# Minibinder mutations against a Chloroflexota peptidase A2 domain-containing protein

The target was the peptidase A2 domain-containing protein from a Chloroflexota bacterium.

Target sequence: MYRFDNVSKPPAPYLAVVVRHPHTRAEIRIAAKLDTGAAKSVIPSSVVATLNLETMGSLSARGFNQAIDTYPVYYVELEVADLKLPMLPVIALPRQDMLLGRDILNYFIITLDGKAGAFEMHDP

Starting binder: MRRRYEREDLRYLRRRFPDFPDVEPRPDQRVDVYVYEFEYGGYRWYLIEIYVDGRLVDPFQVREPR

The two are predicted to dock like this:
């Protein structure tokens, strides 16, 4: 059982995750938000710098201005709840927390209880 | 293990991997797809790298059920 994070207004479903460089094994523990609206997961740009990740290419997506933008892609190992994902392709953006997109969330049965401010995440 | 696929394999790859993205390369663009198969945490995993004209686009990962 996880609780929504009250630092966000309104509260949002967050949990701590570990992002690890697939080769050097350097790691960082950060907060990650469940984001069913995202197809690809997003790490903070600061994590790229901290772990010294190398871009593996780019991904094009439509931005807020309705233009197609290109985003650098990185590979990471991710520990989230009871799941370890090796070599996960992610994009990087200038934000404070990680976004867990459907590339990750679709491994789990997720129950969001907004009235209780709690959620469950389980990979059966 | 790595296997290389080309444009003519896209129909097979879309069938084999339901999450394979809707890539629509122009007829004059070269398409290469690399599928890496490996074991991790007791599961079989695939990392799929899609290249268009030698540039990596839209890579994705999938775990097969036990």
């Amino acid at each position: 059982m996880y609780r929504f994070d009250n630092v966000s207004k309104p509260p949002a479903p967050y949990l701590a995750v570990v992002v690890r460089h697939p080769h050097t094994r350097a790691e960082i523990r950060i907060a990650a938000k469940l984001d069913t609206g995202a197809a690809k997961s997003v790490i903070p740009s600061s994590v790229v710098a901290t772990l010294n990740l190398e871009t593996m290419g780019s991904l094009s997506a439509r931005g807020f201005n309705q233009a197609i933008d290109t985003y650098p892609v990185y590979y990471v190992e991710l520990e989230v709840a009871d799941l370890k994902l090796p070599m996960l392709p992610v994009i990087a953006l200038p934000r404070q927390d990680m976004l867990l997109g459907r590339d990750i969330l679709n491994y789990f049965i997720i129950t969001l209880d907004g009235k209780a401010g709690a959620f469950e995440m389980h990979d059966p | 293990m790595r296997r290389r696929y080309e444009r003519e394999d896209l129909r097979y790859l879309r069938r084999r991997f339901p999450d394979f993205p809707d890539v629509e390369p122009r007829p004059d663009q070269r398409v290469d797809v690399y599928v890496y198969e490996f074991e991790y945490g007791g599961y079989r995993w695939y990392l799929i790298e899609i290249y268009v004209d030698g540039r990596l686009v839209d890579p994705f990962q999938v775990r097969e059920p036990r």

All structures and binding effects were predicted by computer, and none was measured.

## Trp45 to Met

What Trp45 to Met did to predicted binding was weaken it. On the binder's third strand, tryptophan had rested against the target's Leu85 and Pro86, which methionine only grazed. Binder Gln61 also lost its packing against Pro86. This hydrophobic patch seemed to suit a broad ring better than a thin chain. The starting design remained the reference, the best so far.

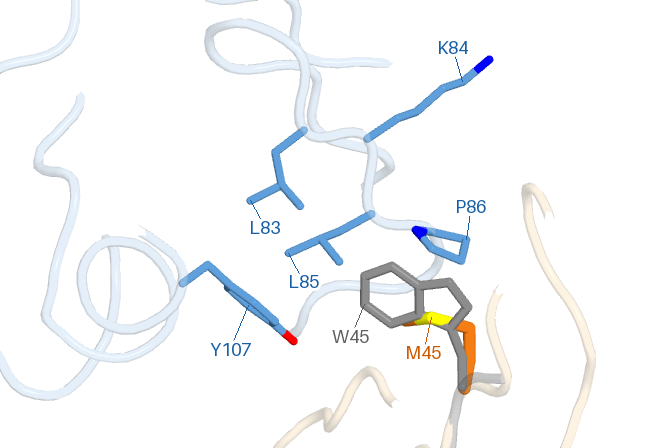
Trp45 to Met near Leu85 and Pro86, with the old side chain gray, the new one orange and target residues blue. Here and below, any dashes link polar atoms that lie close in one sampled model; the text counts only contacts that most of the models share.

## Phe38 to Met, Pro59 to Ala and Phe60 to Leu

As for Phe38 to Met, Pro59 to Ala and Phe60 to Leu, the binder ended up binding better in the prediction. On the second strand, Met38 kept phenylalanine's contact with target Pro86 and added Met87. On the fourth, Ala59 retained the backbone hydrogen bond to target Lys40 and the contact with Pro89, but left Tyr75. Position 60 stayed marginal. Elsewhere, binder Tyr40 settled against target Glu77, while binder Leu56 left target Met56. No single mutation could be credited, and all three entered the reference.

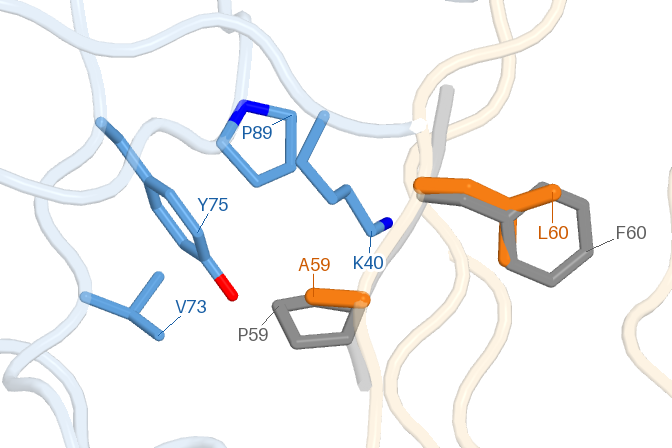
Pro59 to Ala and Phe60 to Leu near the target's Lys40, Tyr75 and Pro89.

## Ala59 to Glu

The thing to know about Ala59 to Glu was that it greatly weakened the predicted interaction. Alanine had sat against target Pro89, and with glutamate no reliable complex emerged. A longer, charged side chain probably fitted poorly in this nonpolar spot. Ala59 stayed.

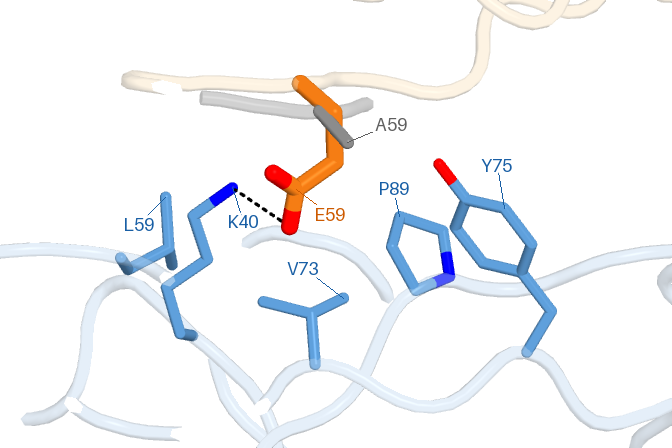
Ala59 to Glu near the target's Lys40 and Pro89.

## Glu49 to Tyr

Carrying Glu49 to Tyr, the binder was predicted to bind far worse than the reference. The third-strand glutamate had lain against target Tyr75 and hydrogen-bonded to it, whereas this candidate had no dependable binding position. A bulky ring may have been unable to reproduce the carboxylate's bond. Glu49 was retained.

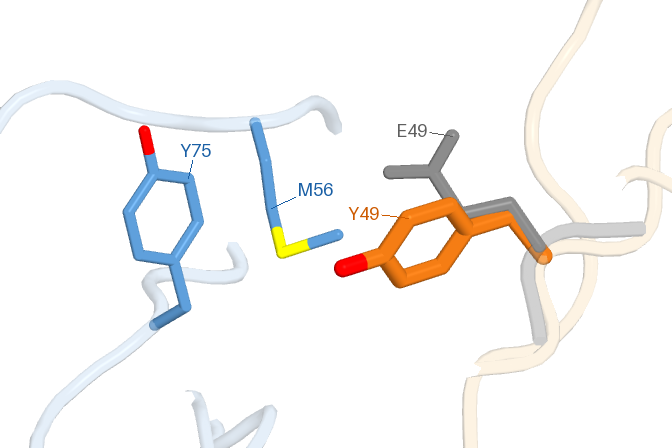
Glu49 to Tyr beside the target's Met56 and Tyr75.

## Leu47 to Pro

Leu47 to Pro strengthened predicted binding. On the third strand, leucine had touched the target's Tyr75 and Pro89, while proline touched only Tyr75. Binder Glu49 gained contact with target Met56. Binder Gln61 traded packing against target Pro86 and Met87 for contact with Leu88 and a hydrogen bond to the Pro86 backbone. Binder Arg63 lost its backbone bond to target Tyr107.

Proline usually disrupts strands, so the gain may have come from its neighbours resettling, though these mixed changes did not clearly explain it. The candidate became the reference.

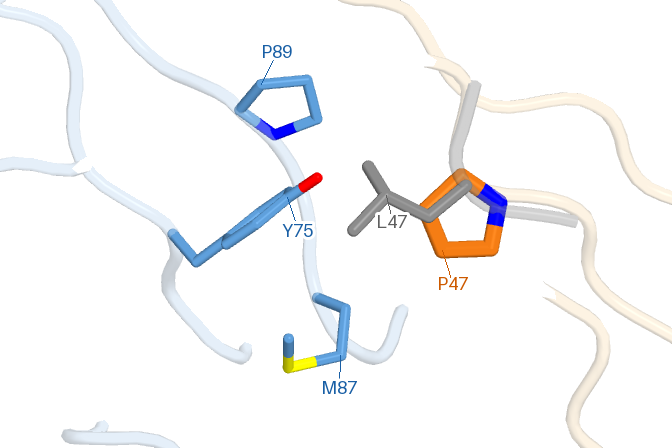
Leu47 to Pro near the target's Tyr75, Met87 and Pro89.

## Glu49 to Asn, Gln61 to Arg and Arg63 to Lys

With Glu49 to Asn, Gln61 to Arg and Arg63 to Lys, the binder ended up far worse in predicted binding. Glu49 had bonded to target Tyr75. On the fourth strand, Gln61 had bonded to the backbone of target Pro86 and Met87, and Arg63 had formed a salt bridge with target Asp123. The candidate could not be placed reliably, and any of the mutations might have been responsible. None was kept.

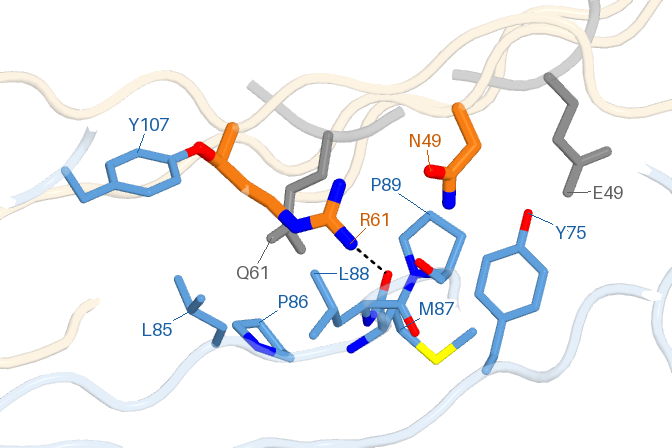
Gln61 to Arg and Glu49 to Asn near the target's Tyr75, Pro86 and Met87.

## Leu56 to Tyr, Gln61 to Trp and Val62 to Leu

Together, Leu56 to Tyr, Gln61 to Trp and Val62 to Leu sharply weakened the modelled interaction. Along the fourth strand, Leu56 had rested on the target's Gly57 and Leu59, Gln61 had bonded to the target backbone, and Val62 had only brushed target Tyr107. No convincing complex formed. Every replacement was larger, so crowding was plausible, and the reference stood.

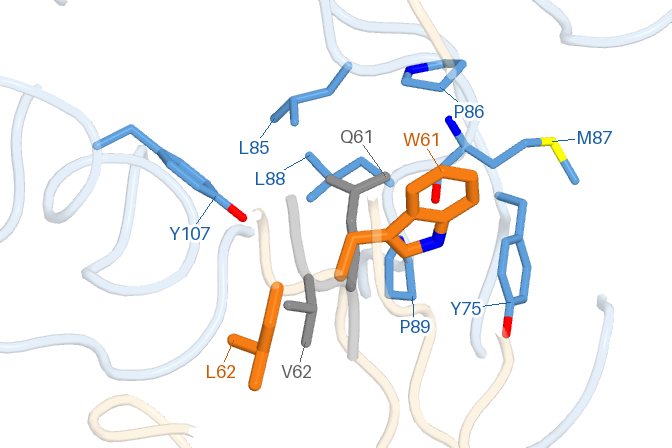
Gln61 to Trp and Val62 to Leu near the target's Pro86, Leu88 and Tyr107.

## Pro25 to Ala

Carrying Pro25 to Ala, the binder was expected to bind much like the reference. Neither residue at this loop position made lasting contact with the target, which likely explained the indifference. The reference was unchanged.

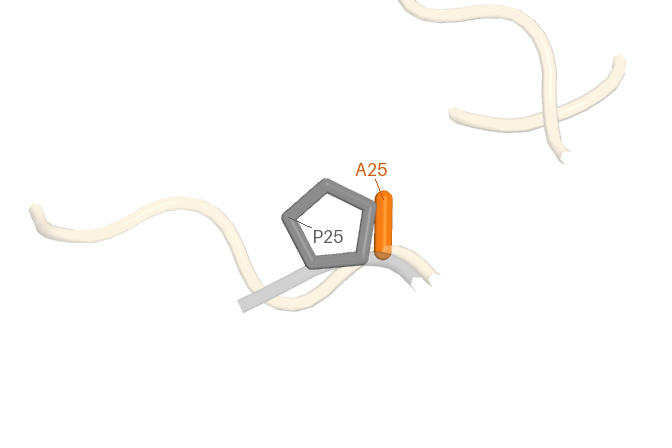
Pro25 to Ala, with no target residue close enough to draw.

## Glu8 to Arg

What Glu8 to Arg did to predicted binding was leave it about as it was. This position in the binder's first helix had no stable target contact before or after, so reversing its charge apparently mattered little. The mutation was not adopted.

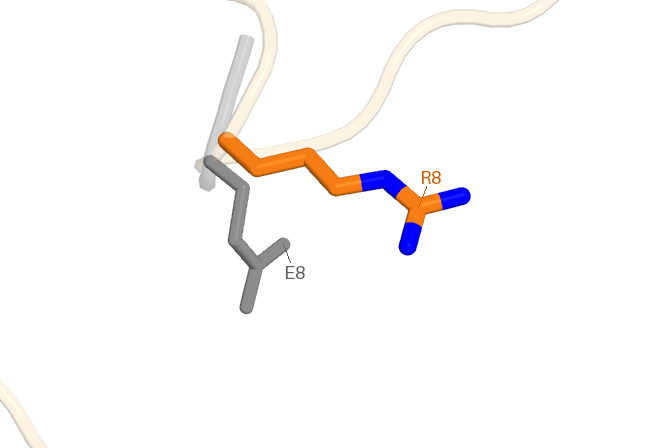
Glu8 to Arg, with no target residue within drawing range.

## Leu56 to Tyr, Val62 to Ile and Arg63 to Gln

As for Leu56 to Tyr, Val62 to Ile and Arg63 to Gln, predicted binding ended up far worse. The candidate's placement was uncertain. Neutral glutamine could not replace Arg63's salt bridge to target Asp123, and tyrosine may have crowded target Gly57 and Leu59. Tyr56 had now appeared in two poor candidates, but never alone. The set was dropped.

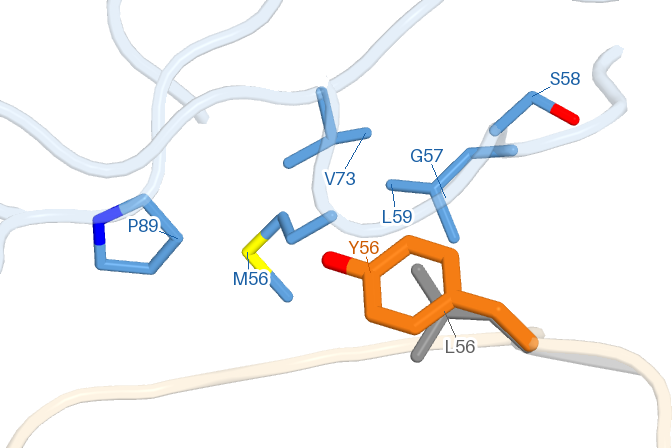
Leu56 to Tyr, laid onto the earlier design's pose, near the target's Gly57 and Leu59.

## Ala59 to Gly

The thing to know about Ala59 to Gly was that it weakened the computed interaction severely. The backbone bond to target Lys40 survived, but the contact with Pro89 vanished with the methyl group. Binder Gln61 gained a backbone bond to target Tyr107 and lost Leu88. Glycine may also have loosened the strand. Since proline and alanine had served here and glutamate had not, the site appeared to need a compact nonpolar side chain. Ala59 stayed.

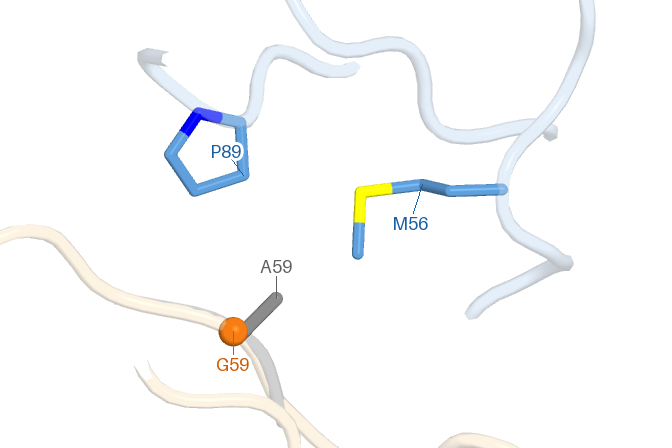
Ala59 to Gly near the target's Met56 and Pro89.

## Glu49 to Ile, Asp58 to Asn and Arg63 to Phe

Carrying Glu49 to Ile, Asp58 to Asn and Arg63 to Phe, the binder was predicted to bind far worse than the reference. No trustworthy arrangement emerged. The mutations removed the charged groups that had paired with the target's Tyr75, Lys40 and Asp123, respectively, though their shares of the loss could not be separated here. None was carried forward.

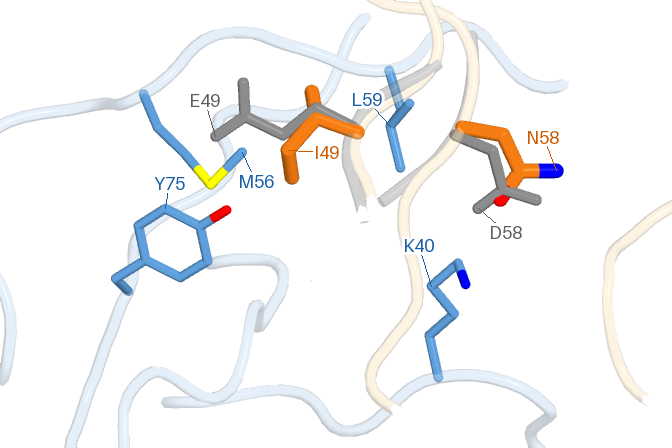
Glu49 to Ile and Asp58 to Asn, overlaid on the earlier design's pose, near the target's Lys40 and Tyr75.

## Arg63 to Phe

Arg63 to Phe alone greatly weakened predicted binding. Arginine had lain against target Tyr107 while pairing with Asp123. Phenylalanine could in principle stack on tyrosine, yet the candidate found no reliable position, suggesting that the salt bridge mattered. This mutation might by itself have accounted for the previous result. Arg63 was retained.

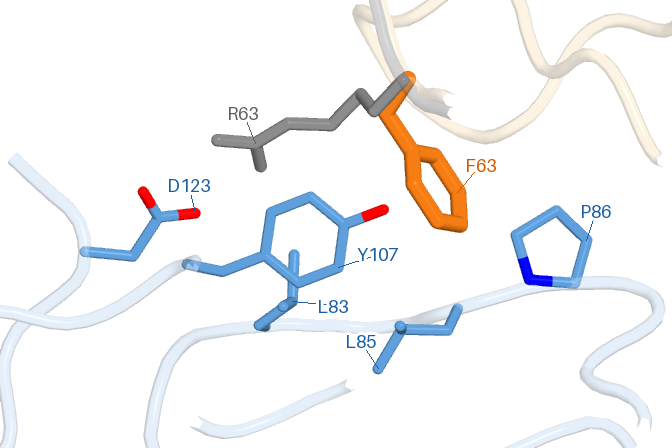
Arg63 to Phe, placed on the earlier design's pose, near the target's Tyr107 and Asp123.

## Gln61 to Lys

As for Gln61 to Lys, the binder ended up binding far worse in the model. Glutamine had touched target Leu88 and bonded to the backbone of Pro86 and Met87, but lysine gave no credible complex. Burying a charge among these hydrophobic residues was probably costly. The reference held.

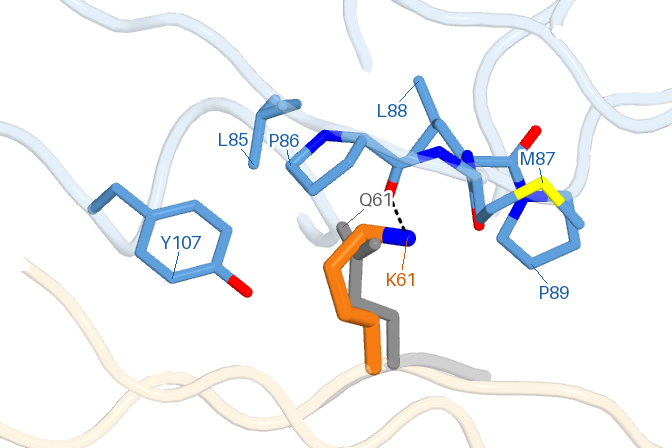
Gln61 to Lys near the target's Pro86, Met87 and Leu88.

## Glu6 to Gly, Pro25 to Ala and Gln61 to Leu

The combination of Glu6 to Gly, Pro25 to Ala and Gln61 to Leu strengthened the predicted interaction. Leu61 gave up glutamine's side-chain hydrogen bonds but nestled against the target's Leu85, Pro86 and Leu88, and its backbone bonded to Tyr107. Binder Arg63 regained its backbone bond to Tyr107, and binder Tyr40 reached Leu85.

Loop positions 6 and 25 made no lasting target contact, and Pro25 to Ala alone had changed little. Hydrophobic packing by Leu61 was therefore the likeliest cause, although it was never tested alone. All three entered the reference.

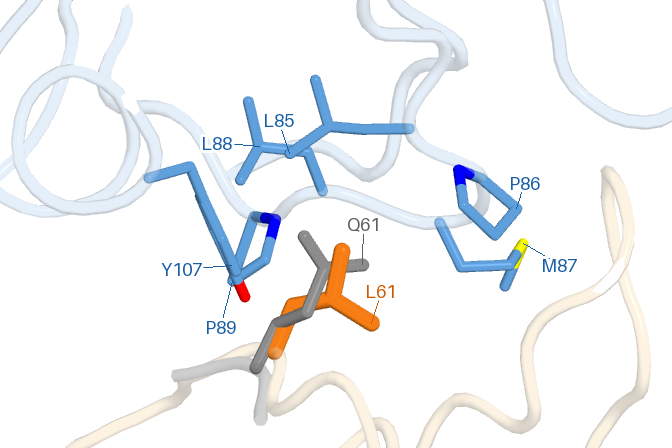
Gln61 to Leu among the target's Leu85, Pro86, Leu88 and Tyr107.

## Glu49 to Arg, Asp58 to Lys and Leu61 to Arg

Carrying Glu49 to Arg, Asp58 to Lys and Leu61 to Arg, the binder was expected to bind far worse than the reference. Its position on the target was unresolved. Arg49 removed the carboxylate bonded to target Tyr75, Lys58 could have repelled target Lys40, and Arg61 brought charge to a hydrophobic patch. Any of these might have contributed, and none was kept.

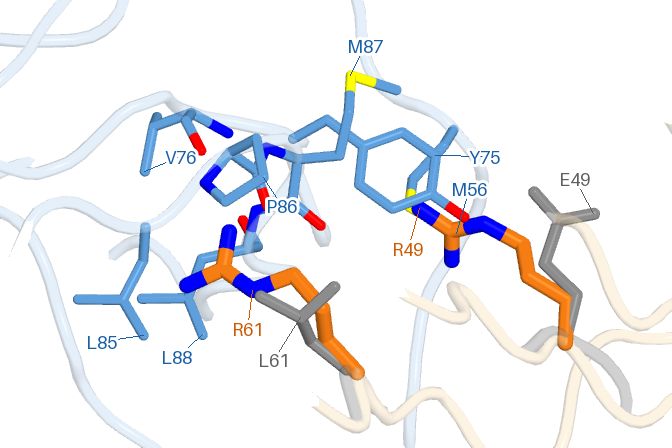
Leu61 to Arg and Glu49 to Arg, set on the earlier design's pose, near the target's Tyr75, Leu85 and Leu88.

## Final design

The best design carried Glu6 to Gly, Pro25 to Ala, Phe38 to Met, Leu47 to Pro, Pro59 to Ala, Phe60 to Leu and Gln61 to Leu. It was predicted to bind far better than the start, with a confidently modelled interface.

Final binder: MRRRYGREDLRYLRRRFPDFPDVEARPDQRVDVYVYEMEYGGYRWYPIEIYVDGRLVDALLVREPR

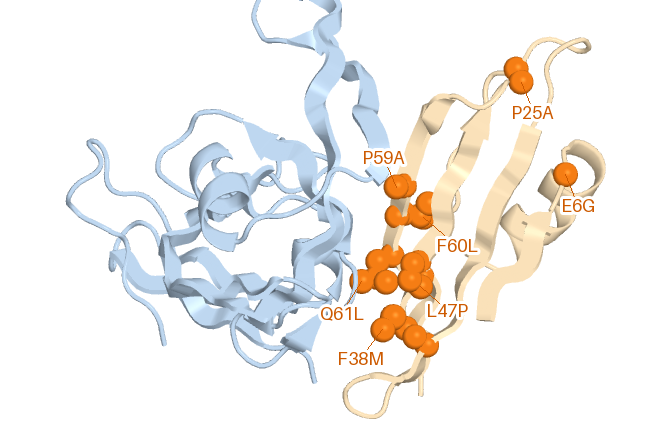
The final complex, with the target pale blue, the binder pale orange and side chains that differ from the start as orange spheres.

## What the predictions favored

The predictions favored covering the target's Leu85 to Pro89 stretch with hydrophobic binder residues: a broad ring at 45, leucine at 61 and a compact side chain at 59, accompanied by Met38 and Tyr40. Binder Leu56 lay against target Gly57 and Leu59, and proline was preferred to leucine at 47.

Around this core, they favored keeping the polar pairs: binder Glu49 with target Tyr75, and binder Arg63 with target Asp123. Binder Asp58 paired with target Lys40 and binder Tyr40 with target Glu77, though neither was mutated alone. Backbone bonds tied the binder's fourth strand to target Lys40 and Tyr107.

The changes to avoid were methionine at 45, tyrosine at 49, glycine or glutamate at 59, positive charge at 61 and phenylalanine at 63. Mutations at 8 and 25, away from the interface, made little predicted difference.